Biochemist: What surface does this minibinder cover? The target is a bacterial phage ABA sandwich domain-containing protein.
Target: MPTQLYSMIMRDGSRHFGGLPQTRLWYDIRDHTEKLAGAKLTGFVTDHVTEAWIDFEYRGYKFSINDQYGEYWFFVEDPTCPDEILAQVLAHYSLLLEGERDGQ
Starting binder: SLSEEELKQIKTKEAREEYLRLSEELHRKIDDIWNNGGDLSDEEAFQLIYELSMEHRRELEEIQ

A model of the two together, with the target as the first chain:
Amino acid sequence: MPTQLYSMIMRDGSRHFGGLPQTRLWYDIRDHTEKLAGAKLTGFVTDHVTEAWIDFEYRGYKFSINDQYGEYWFFVEDPTCPDEILAQVLAHYSLLLEGERDGQ
Amino acid sequence: SLSEEELKQIKTKEAREEYLRLSEELHRKIDDIWNNGGDLSDEEAFQLIYELSMEHRRELEEIQ
């Protein structure tokens, strides 16, 4: 099944570039950001009830993750961020969110 | 980590009720988009939800 990056430009100029299933809570996402080499967690905002925003910097670009409808939505502030960097970010979180063994 | 301690420190009924009211308002606005925006594309709905969530985030930052 081909998976490709999204190129939706938000009205504030940021790019929505990917989505992953919310198989873990926001606190695990925040902690997993610290495991991406070169990433720096810069924000964590949540009502502890409905949603969270996780912000980080990576490779000179600013990223945000927000959960809605059982998915994590990924955004980069600068829409010209190279696709290779966006793919690295998604791959990092896919290890956490889609890394479970299929009932083998 | 520290957020779990901060959550436990949200002990006043008033602060918790305010978080719940903001959460319910966000969900109501999102539900209105789905119920009343039947002609909106998925991308248009996504844009509006994103903007509502960003506003919700700003409101949360004012409380915290």
């Amino acid at each position: 099944m081909p998976t490709q990056l999204y190129s939706m430009i938000m009205r504030d100029g940021s790019r929505h570039f990917g989505g992953l299933p919310q198989t873990r809570l926001w606190y695990d996402i925040r902690d997993h950001t610290e495991k991406l080499a070169g990433a720096k967690l810069t924000g964590f905002v949540t009502d502890h009830v409905t949603e969270a925003w996780i912000d980080f910097e990576y490779r000179g670009y600013k990223f945000s993750i927000n959960d809605q409808y059982g998915e994590y939505w990924f955004f980069v502030e600068d829409p010209t961020c190279p696709d290779e960097i966006l793919a690295q970010v998604l791959a990092h979180y896919s290890l956490l969110l889609e890394g479970e063994r299929d009932g083998q | 980590s520290l957020s779990e301690e901060e959550l436990k420190q949200i002990k006043t009924k008033e602060a918790r009720e305010e978080y719940l009211r903001l959460s319910e308002e966000l969900h109501r606005k999102i539900d209105d988009i789905w119920n009343n925006g039947g002609d909106l594309s998925d991308e248009e709905a996504f844009q509006l939800i994103y903007e509502l969530s960003m506003e919700h985030r700003r409101e949360l930052e004012e409380i915290q």

Structural biologist: It covers a set of strands and their adjoining loops. The target's strands present M8, M10, V45, W53, W73 and F75 among polar residues, while the loops carry R11, D12, D47, T50, E51 and Y69. The binder lays two helices across them, with helix 2 supplying most of the contacts. All structures and outcomes here are computed predictions, untested by experiment.

Biochemist: What happens with W34M in helix 1 and F46M in helix 2?

Structural biologist: The calculation sees little difference. Binder M34 still rests on target Y69 but lacks the tryptophan's hydrogen bond. M46 keeps the phenylalanine's contacts with target M8, H16 and W73, without reaching M10 or F75. Those losses seem affordable, and the starting design remains the running best.

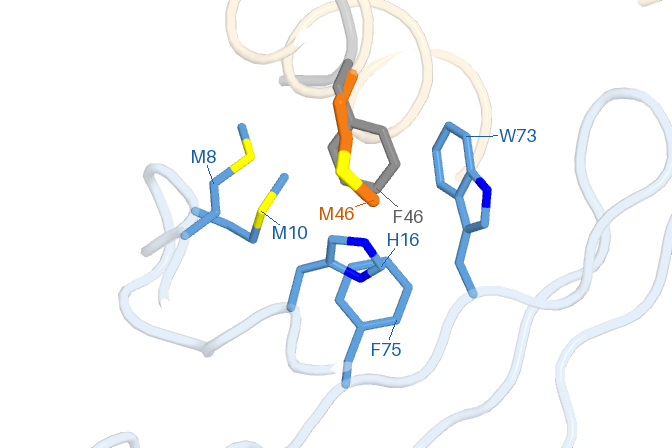
F46M beside target M8, M10, H16, W73 and F75, with the old side chain gray, the new one orange and target residues blue. Each close-up shows one of several predicted models, with close polar atoms joined by dashes; a bond that most other predictions lack is treated as absent in the text.

Biochemist: And F46H alone?

Structural biologist: Predicted binding is about the same, so it is not kept. The smaller, more polar ring touches only target M8 and W73, while binder S23 gains a hydrogen bond to target T50 and binder Q47 loses one to the backbone of target I9. Position 46 apparently need not be phenylalanine.

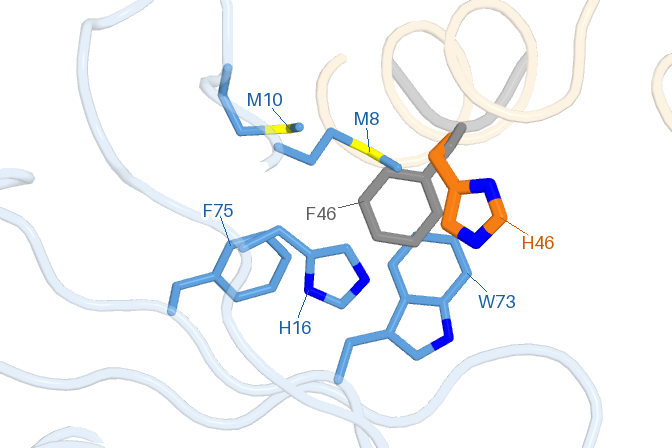
F46H with target M8, M10, H16, W73 and F75.

Biochemist: What about F46L with R57M, both in helix 2?

Structural biologist: The pair is disfavored by the calculation and dropped. Binder R57 normally lies against target V45 and W53 and forms a salt bridge with D55, which methionine cannot do. That is a plausible cost, but the variant has no reliable modelled placement, and I cannot separate the two mutations.

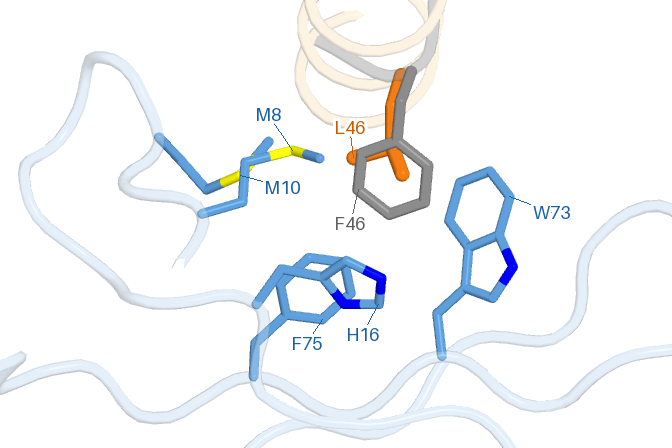
F46L with target M8, M10, H16, W73 and F75.

Biochemist: Suppose the binder takes L20Y in helix 1, plus E51N and M54I in helix 2.

Structural biologist: The combination is predicted to be neutral and is not retained. Y20 settles against target V49, which leucine only grazes. N51 gives up the salt bridge and most of the contact with target R11. I54, hydrophobic like methionine, stays on target W53. Gains and losses may be cancelling.

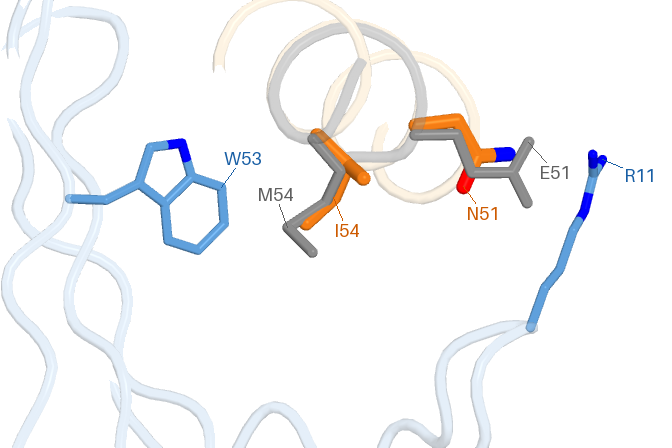
M54I and E51N with target R11 and W53.

Biochemist: How does Q47I, in helix 2, fare?

Structural biologist: It is expected neither to help nor to hurt, so glutamine stays. Isoleucine preserves the contact with target M10 and R11 but cannot hydrogen bond to the backbone of I9 and R11. Perhaps nonpolar contact makes up for those bonds.

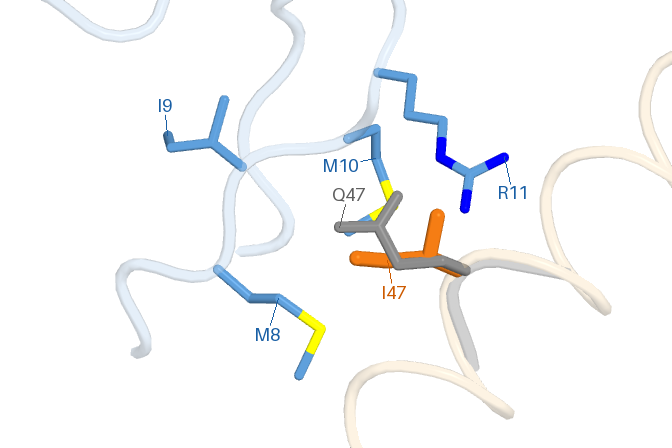
Q47I with target M8, I9, M10 and R11.

Biochemist: And E51Y in the binder's second helix?

Structural biologist: It is predicted to strengthen binding and becomes the running best. The salt bridge to target R11 disappears, and the tyrosine finds no lasting partner. Meanwhile the binder shifts: its Y19 meets target T50 and E51, and its H27 moves from target T50 to Y69. The benefit may come from that repositioning, since the tyrosine's own contacts do not explain it.

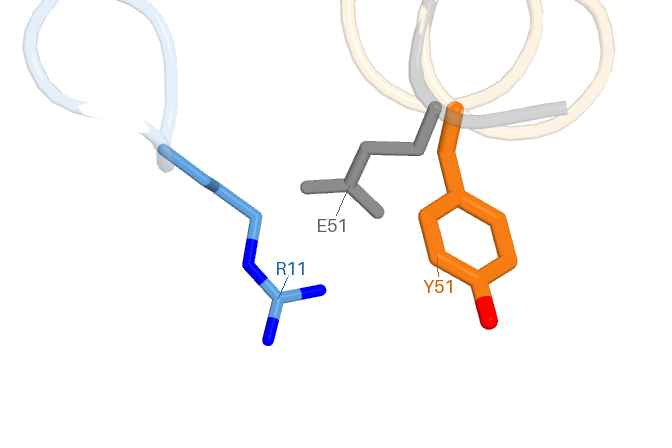
Binder E51Y with target R11.

Biochemist: With Y51 in place, what does F46K do?

Structural biologist: This variant is less likely to bind, by the model, and is set aside. Lysine lies along target M8, H16 and W73 and hydrogen bonds to H16, but leaves M10 and F75. Methionine and histidine leave those too without an evident penalty, so lost contact alone is a poor explanation. A charge beside this largely nonpolar patch may be costly in this background.

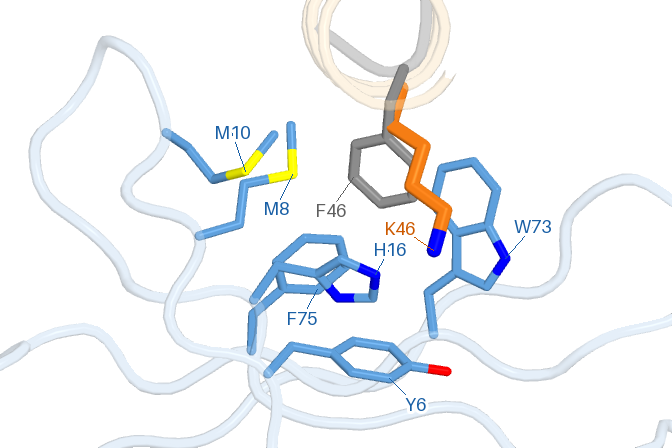
F46K with target Y6, M8, M10, H16, W73 and F75.

Biochemist: What about L60I, near the end of helix 2?

Structural biologist: It is predicted to destabilize the complex, so leucine stays. Both side chains touch target V45, T46 and D47, although binder Y19 now loses its contact with target E51. Isoleucine branches closer to the backbone and suits helices less well, which could disturb the fit, but the local contacts reveal no cause.

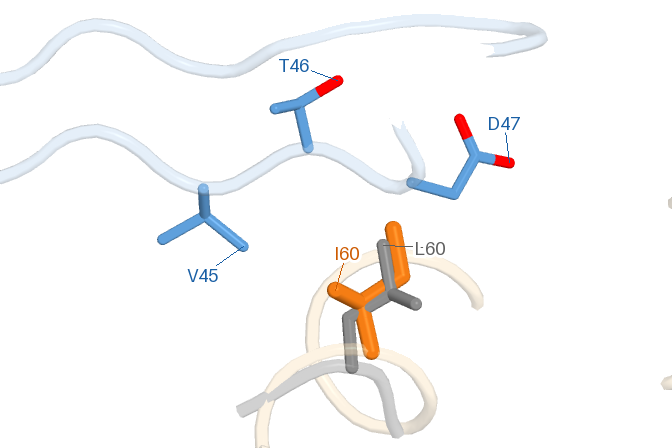
L60I with target V45, T46 and D47.

Biochemist: And E43T together with H56Y, both in helix 2?

Structural biologist: The pair is favored by the calculation and joins Y51 in the running best. Position 43 touches target M8 either way. In the shifted binder, H56 contacts and hydrogen bonds to target E51, whereas Y56 hydrogen bonds to D47 and lies against D47 and W53. Binder Y19 now hydrogen bonds to target E51. The longer ring and its hydroxyl may suit this acidic loop, though neither mutation is tested alone.

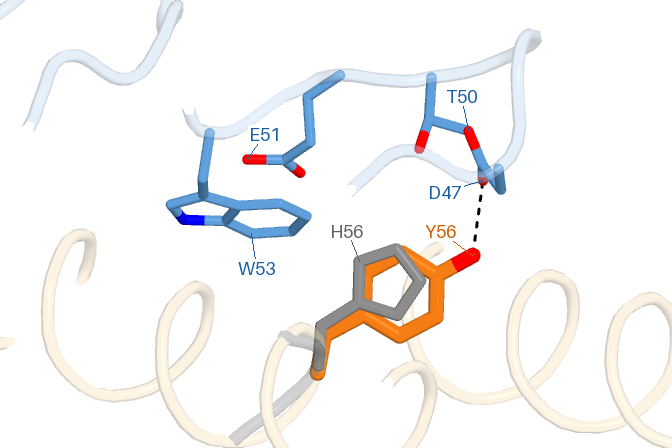
H56Y with target D47, T50, E51 and W53.

Biochemist: What if H27Q in helix 1 comes with T43E and F46K?

Structural biologist: Together they are predicted to stabilize the complex, and all are carried forward. Binder Q27 keeps histidine's hydrogen bond to target Y69 without the ring's packing, and the restored E43 still touches target M8. K46 again trades target M10 and F75 for a hydrogen bond to H16. Binder I49 and Y50 regain contact with target Q68 and D12, respectively. The earlier, disfavored lysine variant also has E43, so what distinguishes this one is Q27 and Y56. Lysine may be helpful here or merely tolerated.

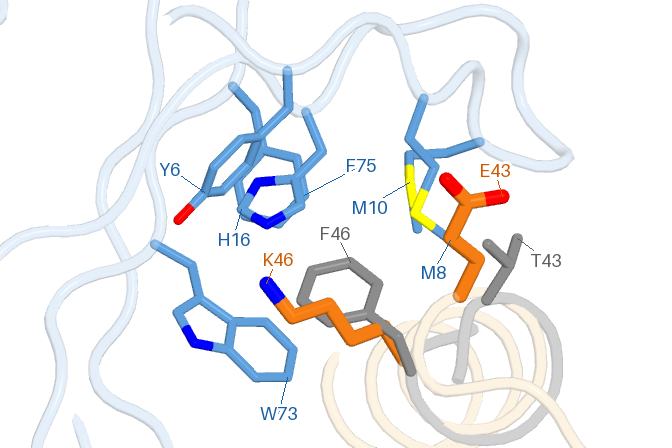
F46K and T43E with target Y6, M8, M10, H16, W73 and F75.

Biochemist: How about R16H in helix 1 with Y56R in helix 2?

Structural biologist: That is expected to hurt badly, and the running best stands. Histidine at binder position 16 loses the arginine's contact with target V49 and T50. R56 abandons target D47 for a salt bridge with E51, while binder Y19 loses its hold on that same glutamate and Q27 its hydrogen bond to target Y69. Arginine may be competing with Y19, but either mutation could be responsible.

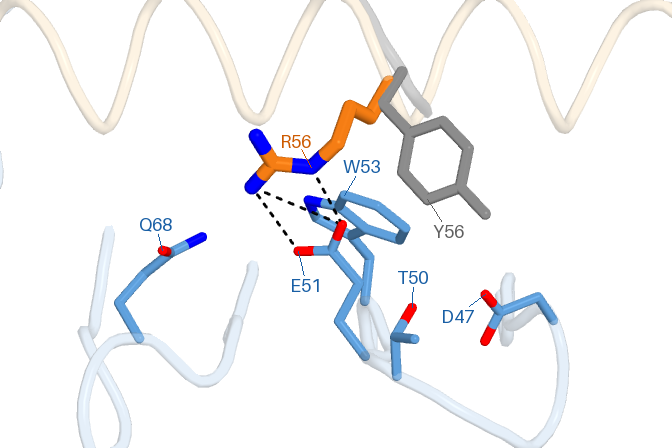
Y56R with target D47, T50, E51, W53 and Q68.

Biochemist: What does M54Q do by itself, midway along helix 2?

Structural biologist: It is predicted to weaken binding greatly and is discarded. Methionine rests on the indole of target W53, whereas glutamine hardly reaches it. Helix 1 contacts also change: binder R16 leaves target V49 and Y19 leaves target E51, while S23, L26 and Q27 pick up target T50 or E51. Since isoleucine keeps the W53 contact in an earlier, neutral variant, I infer that this spot needs a hydrophobic side chain.

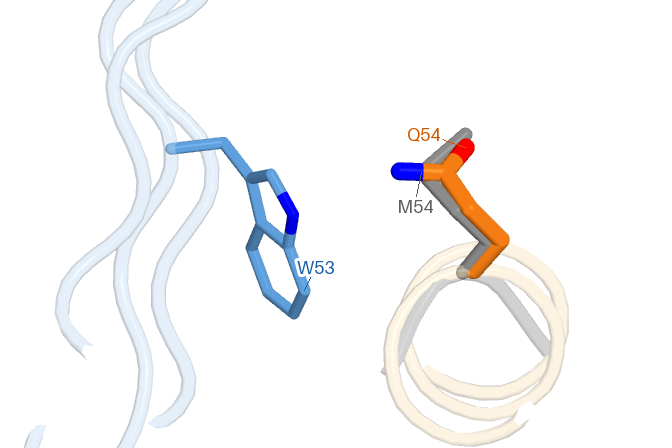
M54Q with target W53.

Biochemist: And L7I, near the binder's N terminus?

Structural biologist: The prediction is essentially unchanged, and leucine is retained. Neither side chain has a persistent contact with the target, so a conservative swap here probably leaves the interface alone.

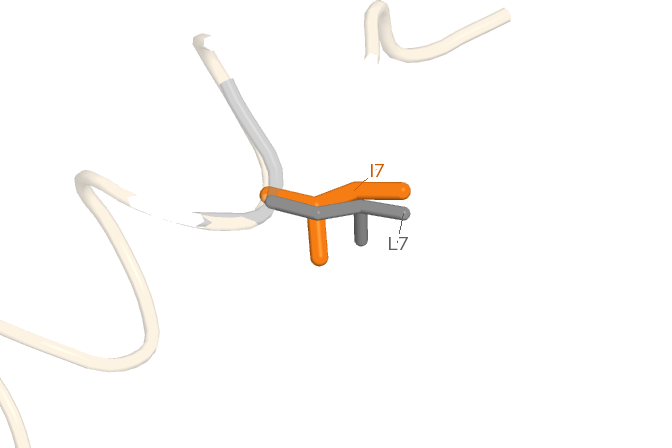
L7I, with no target residue close enough to be drawn.

Biochemist: What about K29R in helix 1 combined with M54Q?

Structural biologist: The calculation strongly disfavors it, so it is not adopted. Neither lysine nor arginine at 29 engages the target steadily. Q54 again only skims target W53, and binder R16 and Y19 lose the same contacts. M54Q alone appears sufficient to account for this.

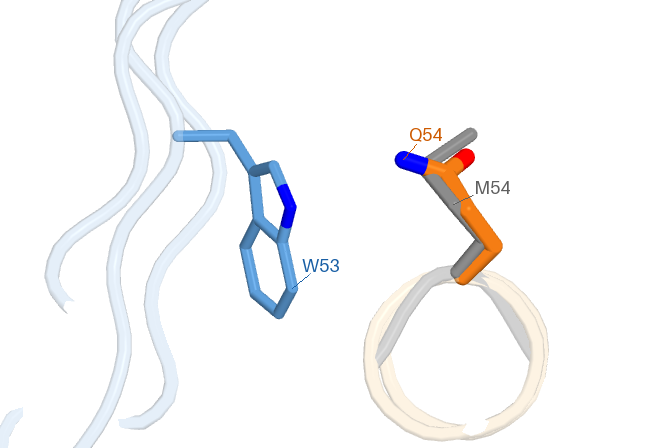
M54Q with target W53.

Biochemist: Suppose D39Y, in the loop between the helices, accompanies Y51E and M54Q.

Structural biologist: That variant is far less likely to bind, by the model, and is also dropped. Position 39 has no stable target partner before or after. Binder E51 recovers its salt bridge with target R11, but Q54 has little contact with target W53 and binder Y19 again lets go of target E51. The restored charge pair evidently cannot make up for the glutamine.

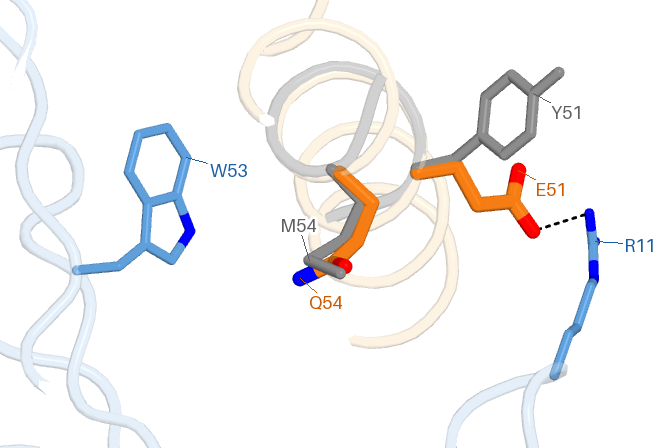
Y51E and M54Q with target R11 and W53.

Biochemist: And Q9E in helix 1, with M54Q and E62K in helix 2?

Structural biologist: A large loss of binding is predicted, leaving the running best as it is. Binder positions 9 and 62 form no sustained target contacts with either charge state. Q54 just brushes target D12 and W53, and helix 1 contacts rearrange much as before, which again points to M54Q.

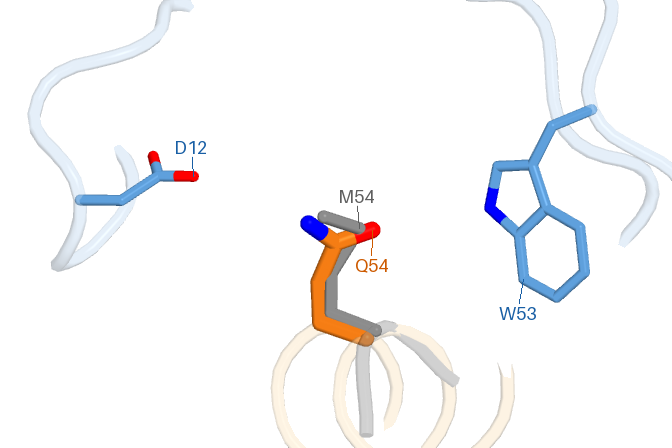
M54Q with target D12 and W53.

Biochemist: Which design is best overall?

Structural biologist: The one carrying H27Q, F46K, E51Y and H56Y. The calculation favors it by a wide margin over the start and models its interface with confidence.
Final binder: SLSEEELKQIKTKEAREEYLRLSEELQRKIDDIWNNGGDLSDEEAKQLIYYLSMEYRRELEEIQ

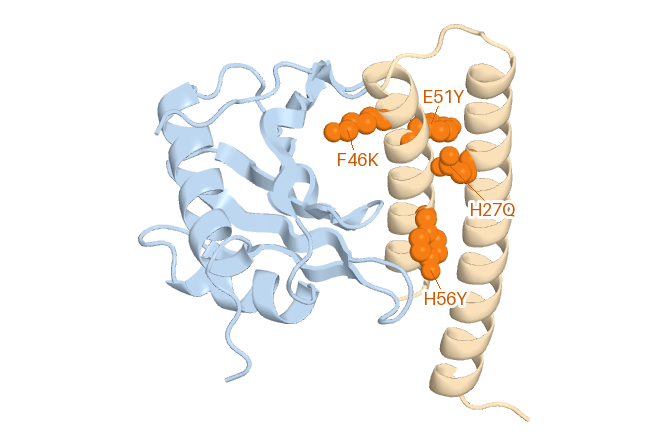
The final complex, with the target pale blue, the binder pale orange and side chains that differ from the start as orange spheres.

Biochemist: So what does this target want from a binder?

Structural biologist: The predictions favor a helix across the strands, with a hydrophobic residue at binder position 54 against target W53 and leucine at 60 against V45 and D47. They favor designs with tyrosines at binder 56 and 19, hydrogen bonding to target D47 and E51, and tyrosine over glutamate at binder 51, despite the lost salt bridge. Binder R16 lies on target V49 and T50, and R57 pairs with target D55, though neither is changed in isolation.

Binder I49, Y50 and S53 also carry the modelled interface but are never varied. I49 lies on target Q68, Y69 and W73. Y50 covers target M10, W53 and F75 while hydrogen bonding to D12 and S14, and the small S53 hydrogen bonds to target E51, W53, N66 and Q68. Binder positions 46 and 47 look more permissive, with lysine at 46 depending on its background.

The predictions argue against glutamine at 54, isoleucine at 60, and the pairs R16H with Y56R and F46L with R57M. Here they favor keeping target W53 covered and its acidic loop engaged over simply adding salt bridges.